# An antibody Fv against a host attachment protein

The target is a host attachment protein from Erythrobacteraceae: MKIATGTLVMAMDGSKAHLFKNAGDTQKPLLEPISSHQAANPRSSEQGTDRPGRSFSSGSPRRSAMGETDLHDLAETDFVREASQLLDKTQQEHDRGVILLASPTVLGEFRKCCPERLRPSILAEIGKDVVNHAPDKIVSIIDAVDG

The starting Fv, with each chain numbered sequentially: VH: EVQLVQSGAEVKKPGASVKVSCKASGYTSDFYTIYWVRQAPGQGLEWIGEIFVLIGRKNFNEKFKSRATLTVDTSTSTAYLELSSLRSEDTAVYYCARDLALAYWGQGTLVTVSS VL: DIQMTQSPSSLSASVGDRVTITCKASQNINYDLAWFQQKPGKAPKGLIYSASFLQSGVPSRFSGSGSGTDFTLTISSLQPEDFATYYCQQTFFLPRTFGQGTKVEIK

Computed backbone of the complex, before any changes:
């Protein structure tokens, strides 16, 4: 898949999002970082060693089955929603198409909260977690996808 | 081009608070992060925290979390750092900066904490 | 917290010399490393982002390399305007952390 000049590219997982713009062309793409968004990883800090009174456990009988892993998943769902809002605002400013890369699970969460206005601008959703890859590797992954 | 203009130097007594402003001008967008960094005289750089302007999510260096407040007034494109319970070791130049890749830094605000 | 250790702490070099500054992270920070230059009384200036990408307007004699834990800033031919303190910064983990700096003095 070729990346047009000015196309926005977002790589994300449940706690990080990196947003790039193709400052090059379709033959020589250059992903220029324009922003990043990150949540503190609460999993280590919420396992009873660090923040008394910050538990999300509420005492509901059905909700008493929520453990530290369930609270981590809610924090990741919140993060994906924030990233979708950031992408929506950036897309409005740049008025360009978007390529999104994340694991299938994260893409599923993104689709649930993706603003209707943003959805037509999404050119592709690539089911690979590449948030920790170098920009050149991200370009190679996109280029390998049939458009 | 984007410029970050900070408020002027301040002299404070121990136990007081200081509020440093950082106004973004030129290019403006709702999608950016303001970083706050300080540098004590003759020393290196220390990250205080950051605020994602659009969302309001904040990340802090734990060293400052109990004393630092980060806010943004989007109507004036101005970010604020407030640091309370000042001590002499808080004497430093305080910088605001935008995202890593953009490398835009304010001119710095000297905060002197002395008796 | 991720410790960023720069080497050397200071150096003296002549105009035209090749200068190499290293930065070592205490854990794998992938490619999320930036280099900054700071002259006395001035704000830092970005040189390199994502380990090896040159900021706009930075002279091509500056280059960055490395990944994981070991990173290098190279000045291929030192110029008089290059005397300054150089810092690395990681942005892979919270909190963001800087190296202690490397002061480059021109003989």
């Amino acid at each position: 898949m070729k990346i047009a000049t000015g196309t926005l590219v977002m790589a994300m997982d449940g706690s990080k999002a990196h947003l790039f713009k193709n400052a090059g062309d379709t033959q020589k793409p250059l992903l220029e970082p324009i922003s990043s968004h990150q949540a503190a990883n609460p999993r280590s800090s919420e396992q009873g060693t660090d923040r008394p009174g910050r538990s999300f456990s509420s005492g509901s009988p059905r909700r008493s089955a929520m453990g530290e892993t369930d609270l981590h998943d809610l924090a990741e769902t919140d993060f994906v929603r924030e990233a979708s809002q950031l992408l929506d605002k950036t897309q409005q400013e740049h008025d360009r198409g978007v390529i999104l890369l994340a694991s299938p699970t994260v893409l599923g969460e993104f689709r649930k909260c993706c603003p209707e206005r943003l959805r037509p601008s999404i050119l592709a959703e690539i089911g690979k977690d590449v948030v920790n890859h170098a920009p050149d590797k991200i370009v190679s992954i996109i280029d390998a996808v049939d458009g | 081009e984007v410029q970050l203009v900070q408020s002027g130097a301040e002299v404070k007594k121990p136990g007081a608070s200081v509020k440093v402003s950082c106004k973004a001008s030129g290019y403006t967008s709702d999608f950016y992060t303001i970083y706050w960094v300080r540098q004590a005289p003759g020393q290196g750089l220390e990250w205080i925290g950051e605020i994602f302007v659009l969302i309001g999510r904040k990340n802090f260096n734990e060293k400052f979390k109990s004393r630092a407040t980060l806010t943004v007034d989007t109507s004036t494109s101005t970010a604020y750092l407030e640091l309370s319970s000042l001590r002499s070791e808080d004497t430093a130049v305080y910088y605001c900066a935008r995202d890593l890749a953009l490398a835009y830094w304010g001119q710095g605000t000297l905060v002197t904490v002395s008796s | 917290d991720i410790q960023m250790t720069q080497s050397p702490s200071s150096l003296s070099a002549s105009v035209g010399d090749r200068v190499t500054i290293t930065c070592k992270a205490s854990q794998n920070i992938n490619y999320d490393l930036a280099w900054f230059q700071q002259k006395p009384g001035k704000a830092p200036k970005g040189l390199i982002y994502s380990a090896s990408f040159l900021q706009s307007g930075v002279p091509s004699r500056f280059s960055g390399s490395g990944s994981g834990t070991d990173f290098t800033l190279t000045i291929s031919s030192l110029q008089p305007e290059d005397f300054a303190t150089y810092y690395c910064q990681q942005t892979f983990f919270l909190p963001r952390t800087f190296g202690q700096g490397t002061k480059v003095e021109i003989k």

All structures here are modelled, and every effect on binding is a prediction drawn from them rather than a measurement.

## CDR-H2 beside target His37

Step 1 puts leucine in place of H:Phe52 and tyrosine in place of H:Ile55 (H: and L: mark the binder's heavy and light chains; target residues have no prefix). The phenylalanine rests against His37, the isoleucine against Glu82. Carrying both changes, the binder is predicted to be far weaker than the start. It finds no reliable placement on the target, so no contacts explain the loss.

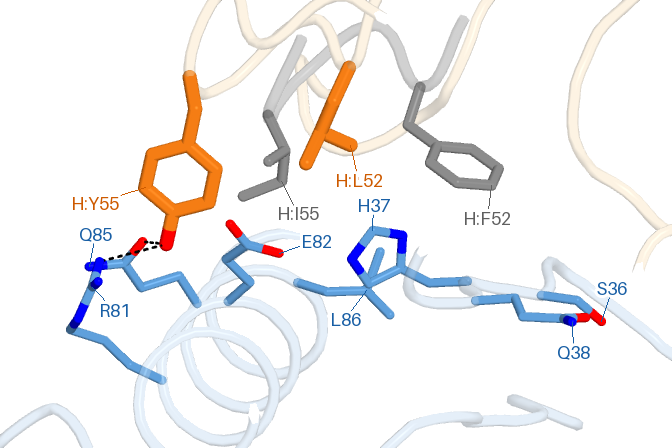
Leucine in place of H:Phe52 and tyrosine in place of H:Ile55 near His37 and Glu82, with old side chains gray, new ones orange and target residues blue. Here and below, any dashes link polar atoms that lie close in one sampled model; some don't hold up in repeat predictions, and the text doesn't count them.

Step 2 returns to the start and combines leucine in place of H:Phe52, leucine in place of H:Asp99 and tryptophan in place of L:Arg96. The aspartate, in CDR-H3, touches Ser35; the arginine, in CDR-L3, hydrogen-bonds to Gln38. The modelled complex holds together far less tightly than the starting one, and its geometry is again uncertain.

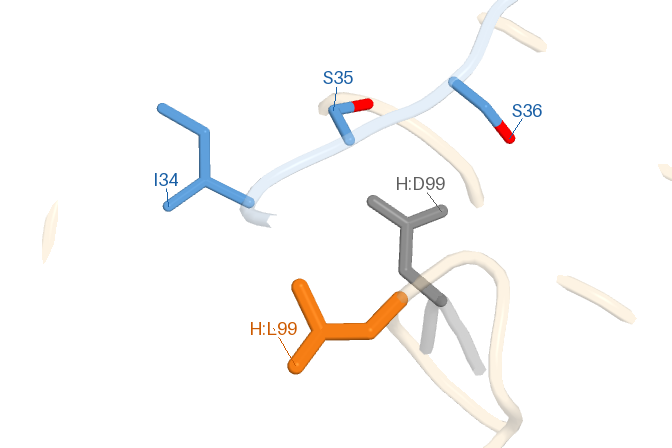
Leucine in place of H:Asp99, overlaid on the earlier pose beside Ile34, Ser35 and Ser36.

Step 3 tries serine in place of H:Phe52, histidine in place of H:Ile55 and asparagine in place of L:Leu94, which lies against Gln38 and Ala40. Once these changes are made, the binder is expected to hold the target far more loosely, and the start remains the best design so far. No dependable pose emerges. All three variants remove the ring beside His37, which suggests that it matters, although none changes it alone.

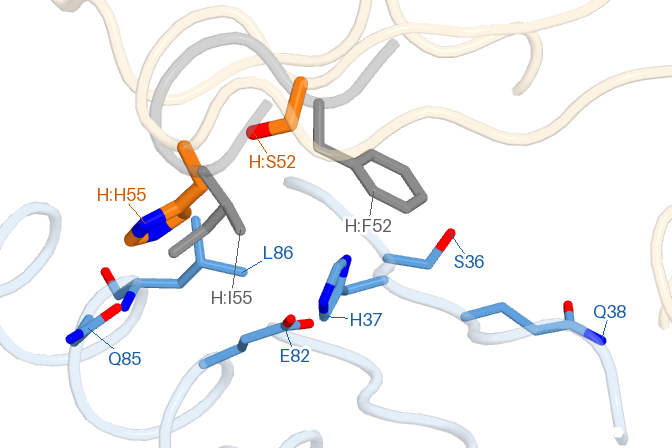
Serine in place of H:Phe52 and histidine in place of H:Ile55, overlaid on the earlier pose near His37 and Glu82.

## CDR-H1 and CDR-L1

Step 4 puts leucine in place of H:Phe31, a CDR-H1 residue with no consistent target contact. With this change, the binder is probably much stronger, and it becomes the best design so far. The leucine settles against Lys89 and Thr90 on a target helix, and the pose shifts: H:Ile55 reaches His37, H:Asn59 hydrogen-bonds to the Ala40 backbone, and H:Leu100 takes over from H:Asp99 at Ser35. The smaller hydrophobic side chain may fit the helix surface where a rigid ring cannot.

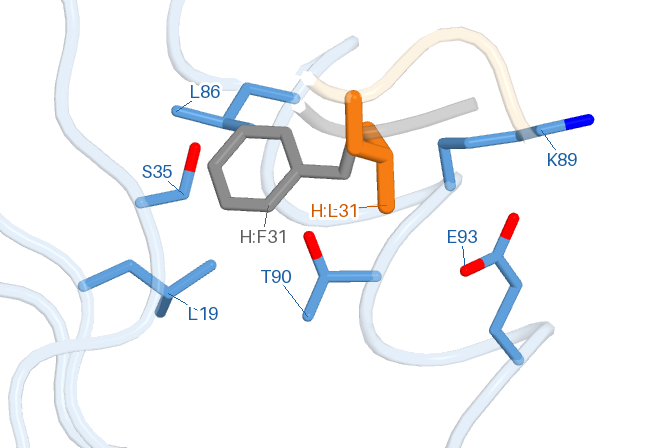
Leucine in place of H:Phe31 beside Leu86, Lys89 and Thr90.

Step 5 brings valine in place of H:Ile55, tyrosine in place of L:Asn30 and tryptophan in place of L:Tyr31. The isoleucine touches His37, Glu82 and Gln85, the asparagine hydrogen-bonds to the Asn132 backbone, and the old tyrosine meets Ala134 and Pro135. The resulting complex is predicted to be tighter, and all three changes carry forward.

H:Val55 keeps Glu82 and Gln85, while L:Tyr30 leans on Asn132. L:Trp31 spreads across His18, Phe20, His133, Ala134 and Pro135 and hydrogen-bonds to the His133 backbone. Its broad indole plausibly suits this patch of rings, though the credit belongs to the changes together.

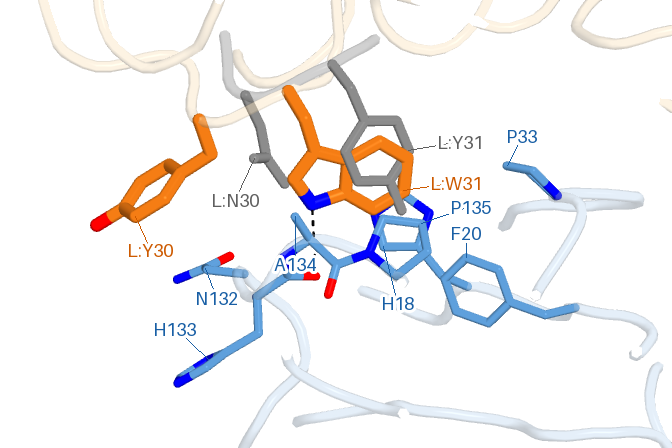
Tryptophan in place of L:Tyr31 and tyrosine in place of L:Asn30 near His18, Phe20 and Asn132 to Pro135.

## Around target Pro33

Step 6 puts lysine in place of H:Ala101, which grazes Pro33 from CDR-H3. Once lysine is in, the binder is expected to bind about as before, and alanine stays. The lysine finds no lasting partner on the target, so its length and charge presumably go unused.

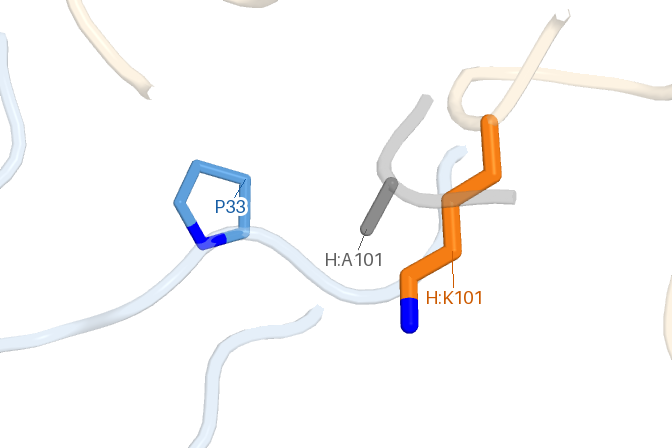
Lysine in place of H:Ala101 near Pro33.

Step 7 combines phenylalanine in place of H:Val55, tyrosine in place of L:Trp31 and asparagine in place of L:Phe53. The valine meets the helix, the tryptophan covers the Phe20 patch, and L:Phe53, in CDR-L2, contacts Leu30, Glu32, Pro33 and Pro135. Carrying these changes, the binder is predicted to be far weaker than the best design so far. H:Phe55 adds His37 and Leu86, but neighbouring H:Leu54 loses Gln85 and Leu86. L:Tyr31 retains only Ala134, and L:Asn53 has no stable contact. The lost hydrophobic packing probably outweighs the additions.

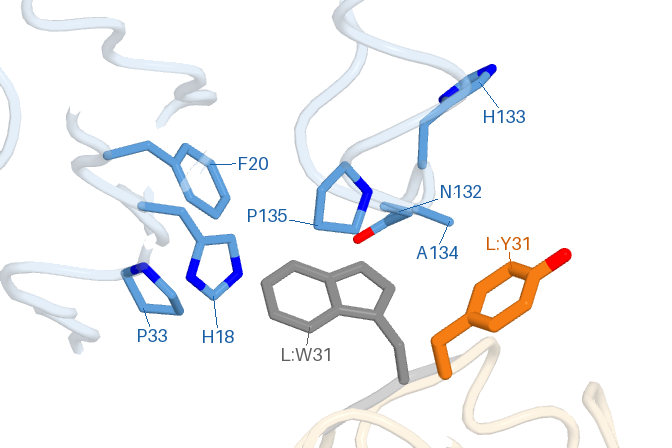
Tyrosine in place of L:Trp31 near His18, Phe20 and Ala134.

Step 8 pairs asparagine in place of L:Phe53, the ring on Pro33, with tryptophan in place of L:Arg96, the hydrogen-bond partner of Gln38. The computed complex is less tight than that of the best design so far, and neither change is kept. The asparagine again lacks a partner, L:Trp96 touches Gln38 without the hydrogen bond, and L:Trp31 slips off His18 and Phe20. A short amide seems a poor match for leucine and proline, but either change could be responsible.

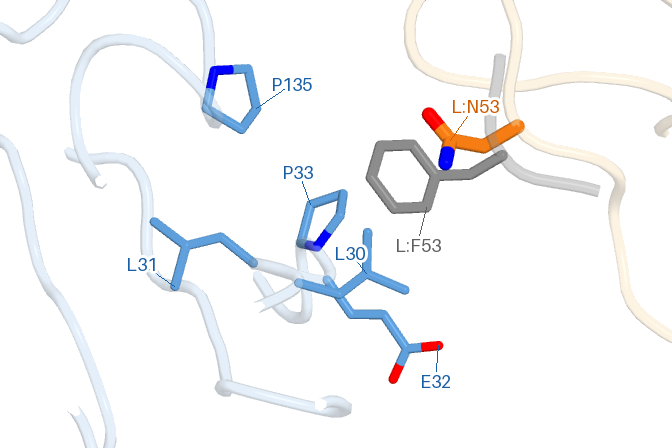
Asparagine in place of L:Phe53 beside Leu30, Pro33 and Pro135.

## Target Gln38 to Ala40 and the nearby helix

Step 9 puts alanine in place of L:Leu94, the CDR-L3 residue against Gln38 and Ala40. With alanine there, predicted binding is about unchanged, and leucine stays. The alanine only brushes Gln38, while H:Asn59 gains packing and a backbone hydrogen bond at Ala40, perhaps compensating.

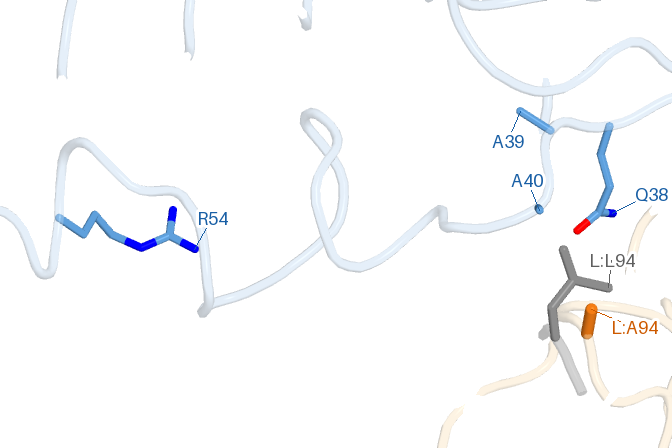
Alanine in place of L:Leu94 near Gln38, Ala39 and Ala40.

Step 10 tries aspartate in place of H:Leu54 and phenylalanine in place of L:Tyr49. The leucine lies along Gln85, Leu86 and Lys89; the framework tyrosine touches Pro33 and hydrogen-bonds to Glu32. Carrying this pair, the binder is predicted to be much weaker, and both changes are dropped. It sits differently, with H:Asp54 forming a salt bridge to the target's Arg96 and L:Phe49 just reaching Ser36. A charge against Leu86, the missing hydroxyl, or both may disfavor the earlier pose.

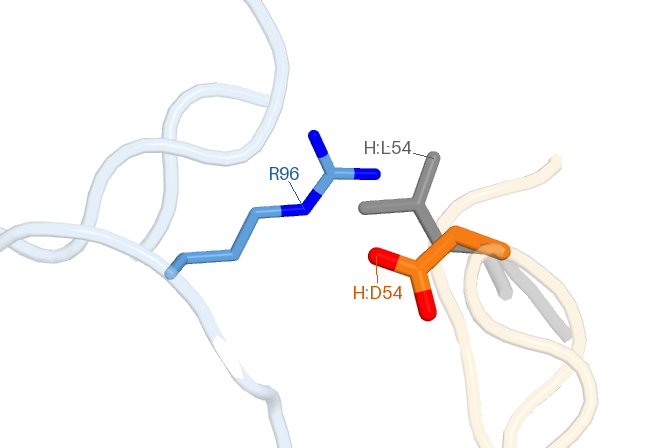
Aspartate in place of H:Leu54 near target Arg96, with the old binder overlaid on the new pose.

Step 11 puts asparagine in place of L:Asp32, which forms a salt bridge from CDR-L1 to Lys16, and isoleucine in place of L:Leu94, against Gln38 and Ala40. The modelled complex is tighter, making this the best design so far. The isoleucine keeps the same partners, and H:Asn59 regains its bond to the Ala40 backbone. Yet L:Asn32 merely skims His18, and Lys16 loses both the salt bridge and a hydrogen bond to the L:Phe92 backbone. The contacts do not clearly explain the gain.

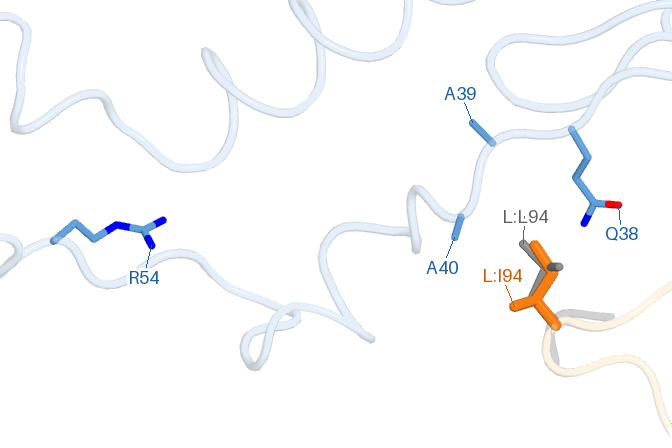
Isoleucine in place of L:Leu94 near Gln38 and Ala40.

Step 12 brings tyrosine in place of H:Val55, glutamate in place of H:Asp99 and leucine in place of L:Ile94. The valine touches Glu82 and Gln85, the aspartate grazes Ser36, and the isoleucine meets Gln38 and Ala40. Once these are exchanged, the binder is expected to bind more loosely, so none is kept. The glutamate and leucine preserve their predecessors' contacts. H:Tyr55 leaves Glu82 and hydrogen-bonds to the Leu86 backbone, while H:Leu54 loses Gln85 and Leu86. As in step 7, a ring here may crowd its neighbour off the helix.

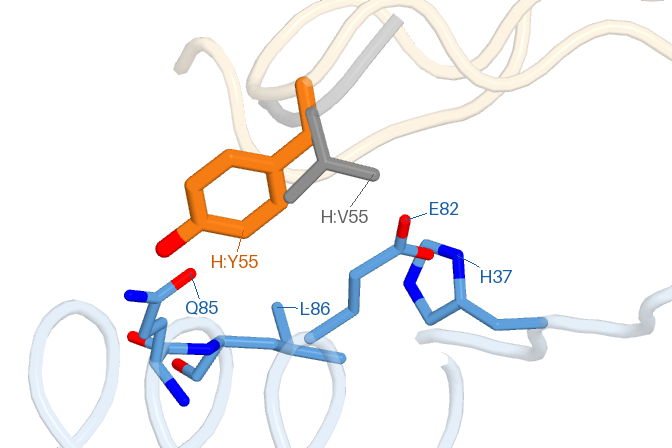
Tyrosine in place of H:Val55 beside Glu82, Gln85 and Leu86.

## Target His37 and the Asn132 loop

Step 13 combines valine in place of H:Phe52, valine in place of H:Asn59 and threonine in place of L:Trp31. The phenylalanine contacts His37 and Leu86, the asparagine hydrogen-bonds to the Gln38 and Ala40 backbone, and the tryptophan spans the Phe20 patch. With all three changes, the binder is predicted to be far weaker than the best design so far. In a different pose, H:Val52 scarcely reaches Glu82, H:Val59 touches Ala40, and L:Thr31 hydrogen-bonds to Lys16 and Asn132. These small side chains probably cannot replace two aromatic surfaces and an amide.

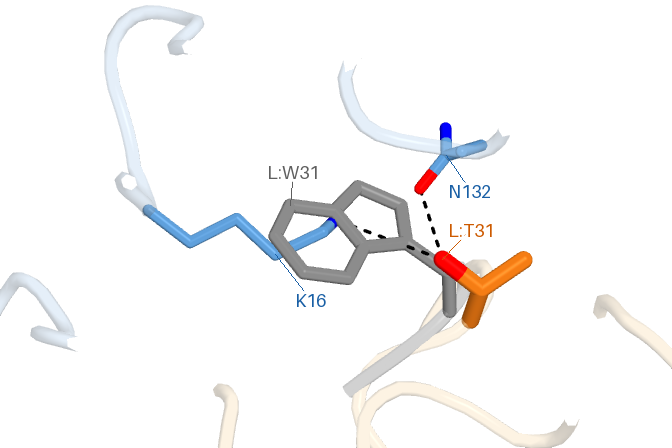
Threonine in place of L:Trp31 near Lys16 and Asn132, with the old binder overlaid on the new pose.

Step 14 puts histidine in place of L:Tyr30, which rests on Asn132. The complex is computed to be about as tight as that of the best design so far, and tyrosine stays. Histidine makes the same contact, suggesting that either ring serves.

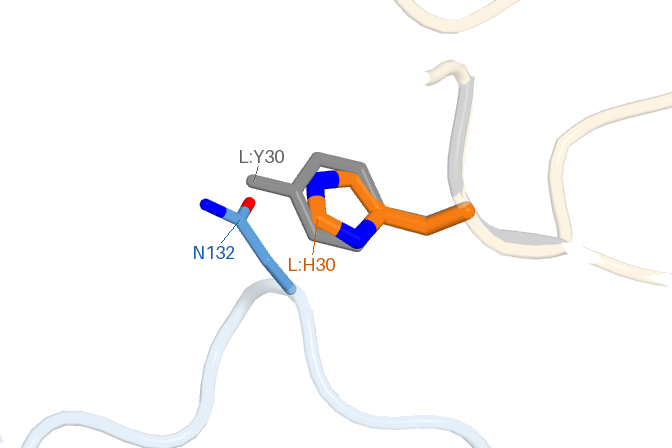
Histidine in place of L:Tyr30 beside Asn132.

## The whole interface

The best design overall comes from step 11: VH: EVQLVQSGAEVKKPGASVKVSCKASGYTSDLYTIYWVRQAPGQGLEWIGEIFVLVGRKNFNEKFKSRATLTVDTSTSTAYLELSSLRSEDTAVYYCARDLALAYWGQGTLVTVSS VL: DIQMTQSPSSLSASVGDRVTITCKASQNIYWNLAWFQQKPGKAPKGLIYSASFLQSGVPSRFSGSGSGTDFTLTISSLQPEDFATYYCQQTFFIPRTFGQGTKVEIK

It differs from the start by H:Leu31, H:Val55, L:Tyr30, L:Trp31, L:Asn32 and L:Ile94. Its predicted binding is far stronger, and its interface is modelled with confidence.

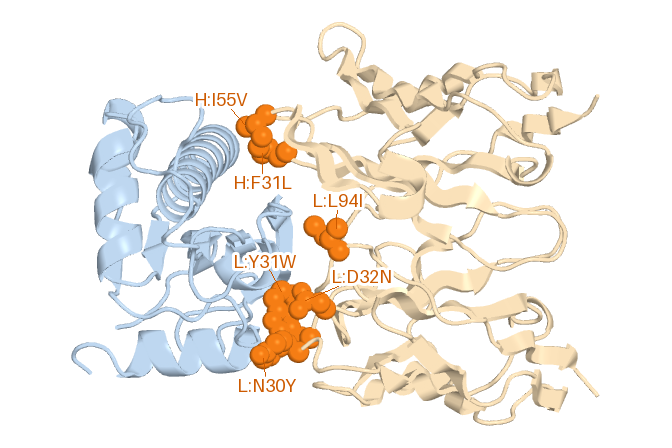
The final complex, with the target pale blue, the binder pale orange and the changed side chains as orange spheres.

The predictions favor modest aliphatic side chains along the target helix from Glu82 to Thr90: H:Leu31, H:Leu54 and H:Val55. They favor aromatics at H:Phe52 against His37, L:Trp31 over Phe20 and the His133 loop, and L:Phe53 over Pro33. Polar partners complete the interface, with H:Arg57 at Glu82, H:Asn59 and L:Arg96 at Gln38, and L:Tyr49 at Glu32. Only the benefit of H:Leu31 is isolated by a single change; the rest is inferred from contacts and combined changes.

The models tolerate lysine at H:101, histidine at L:30 and alanine at L:94, and do not require a salt bridge to Lys16. They argue against shrinking the three aromatic anchors, placing a ring at H:31 or H:55, or introducing an acid at H:54.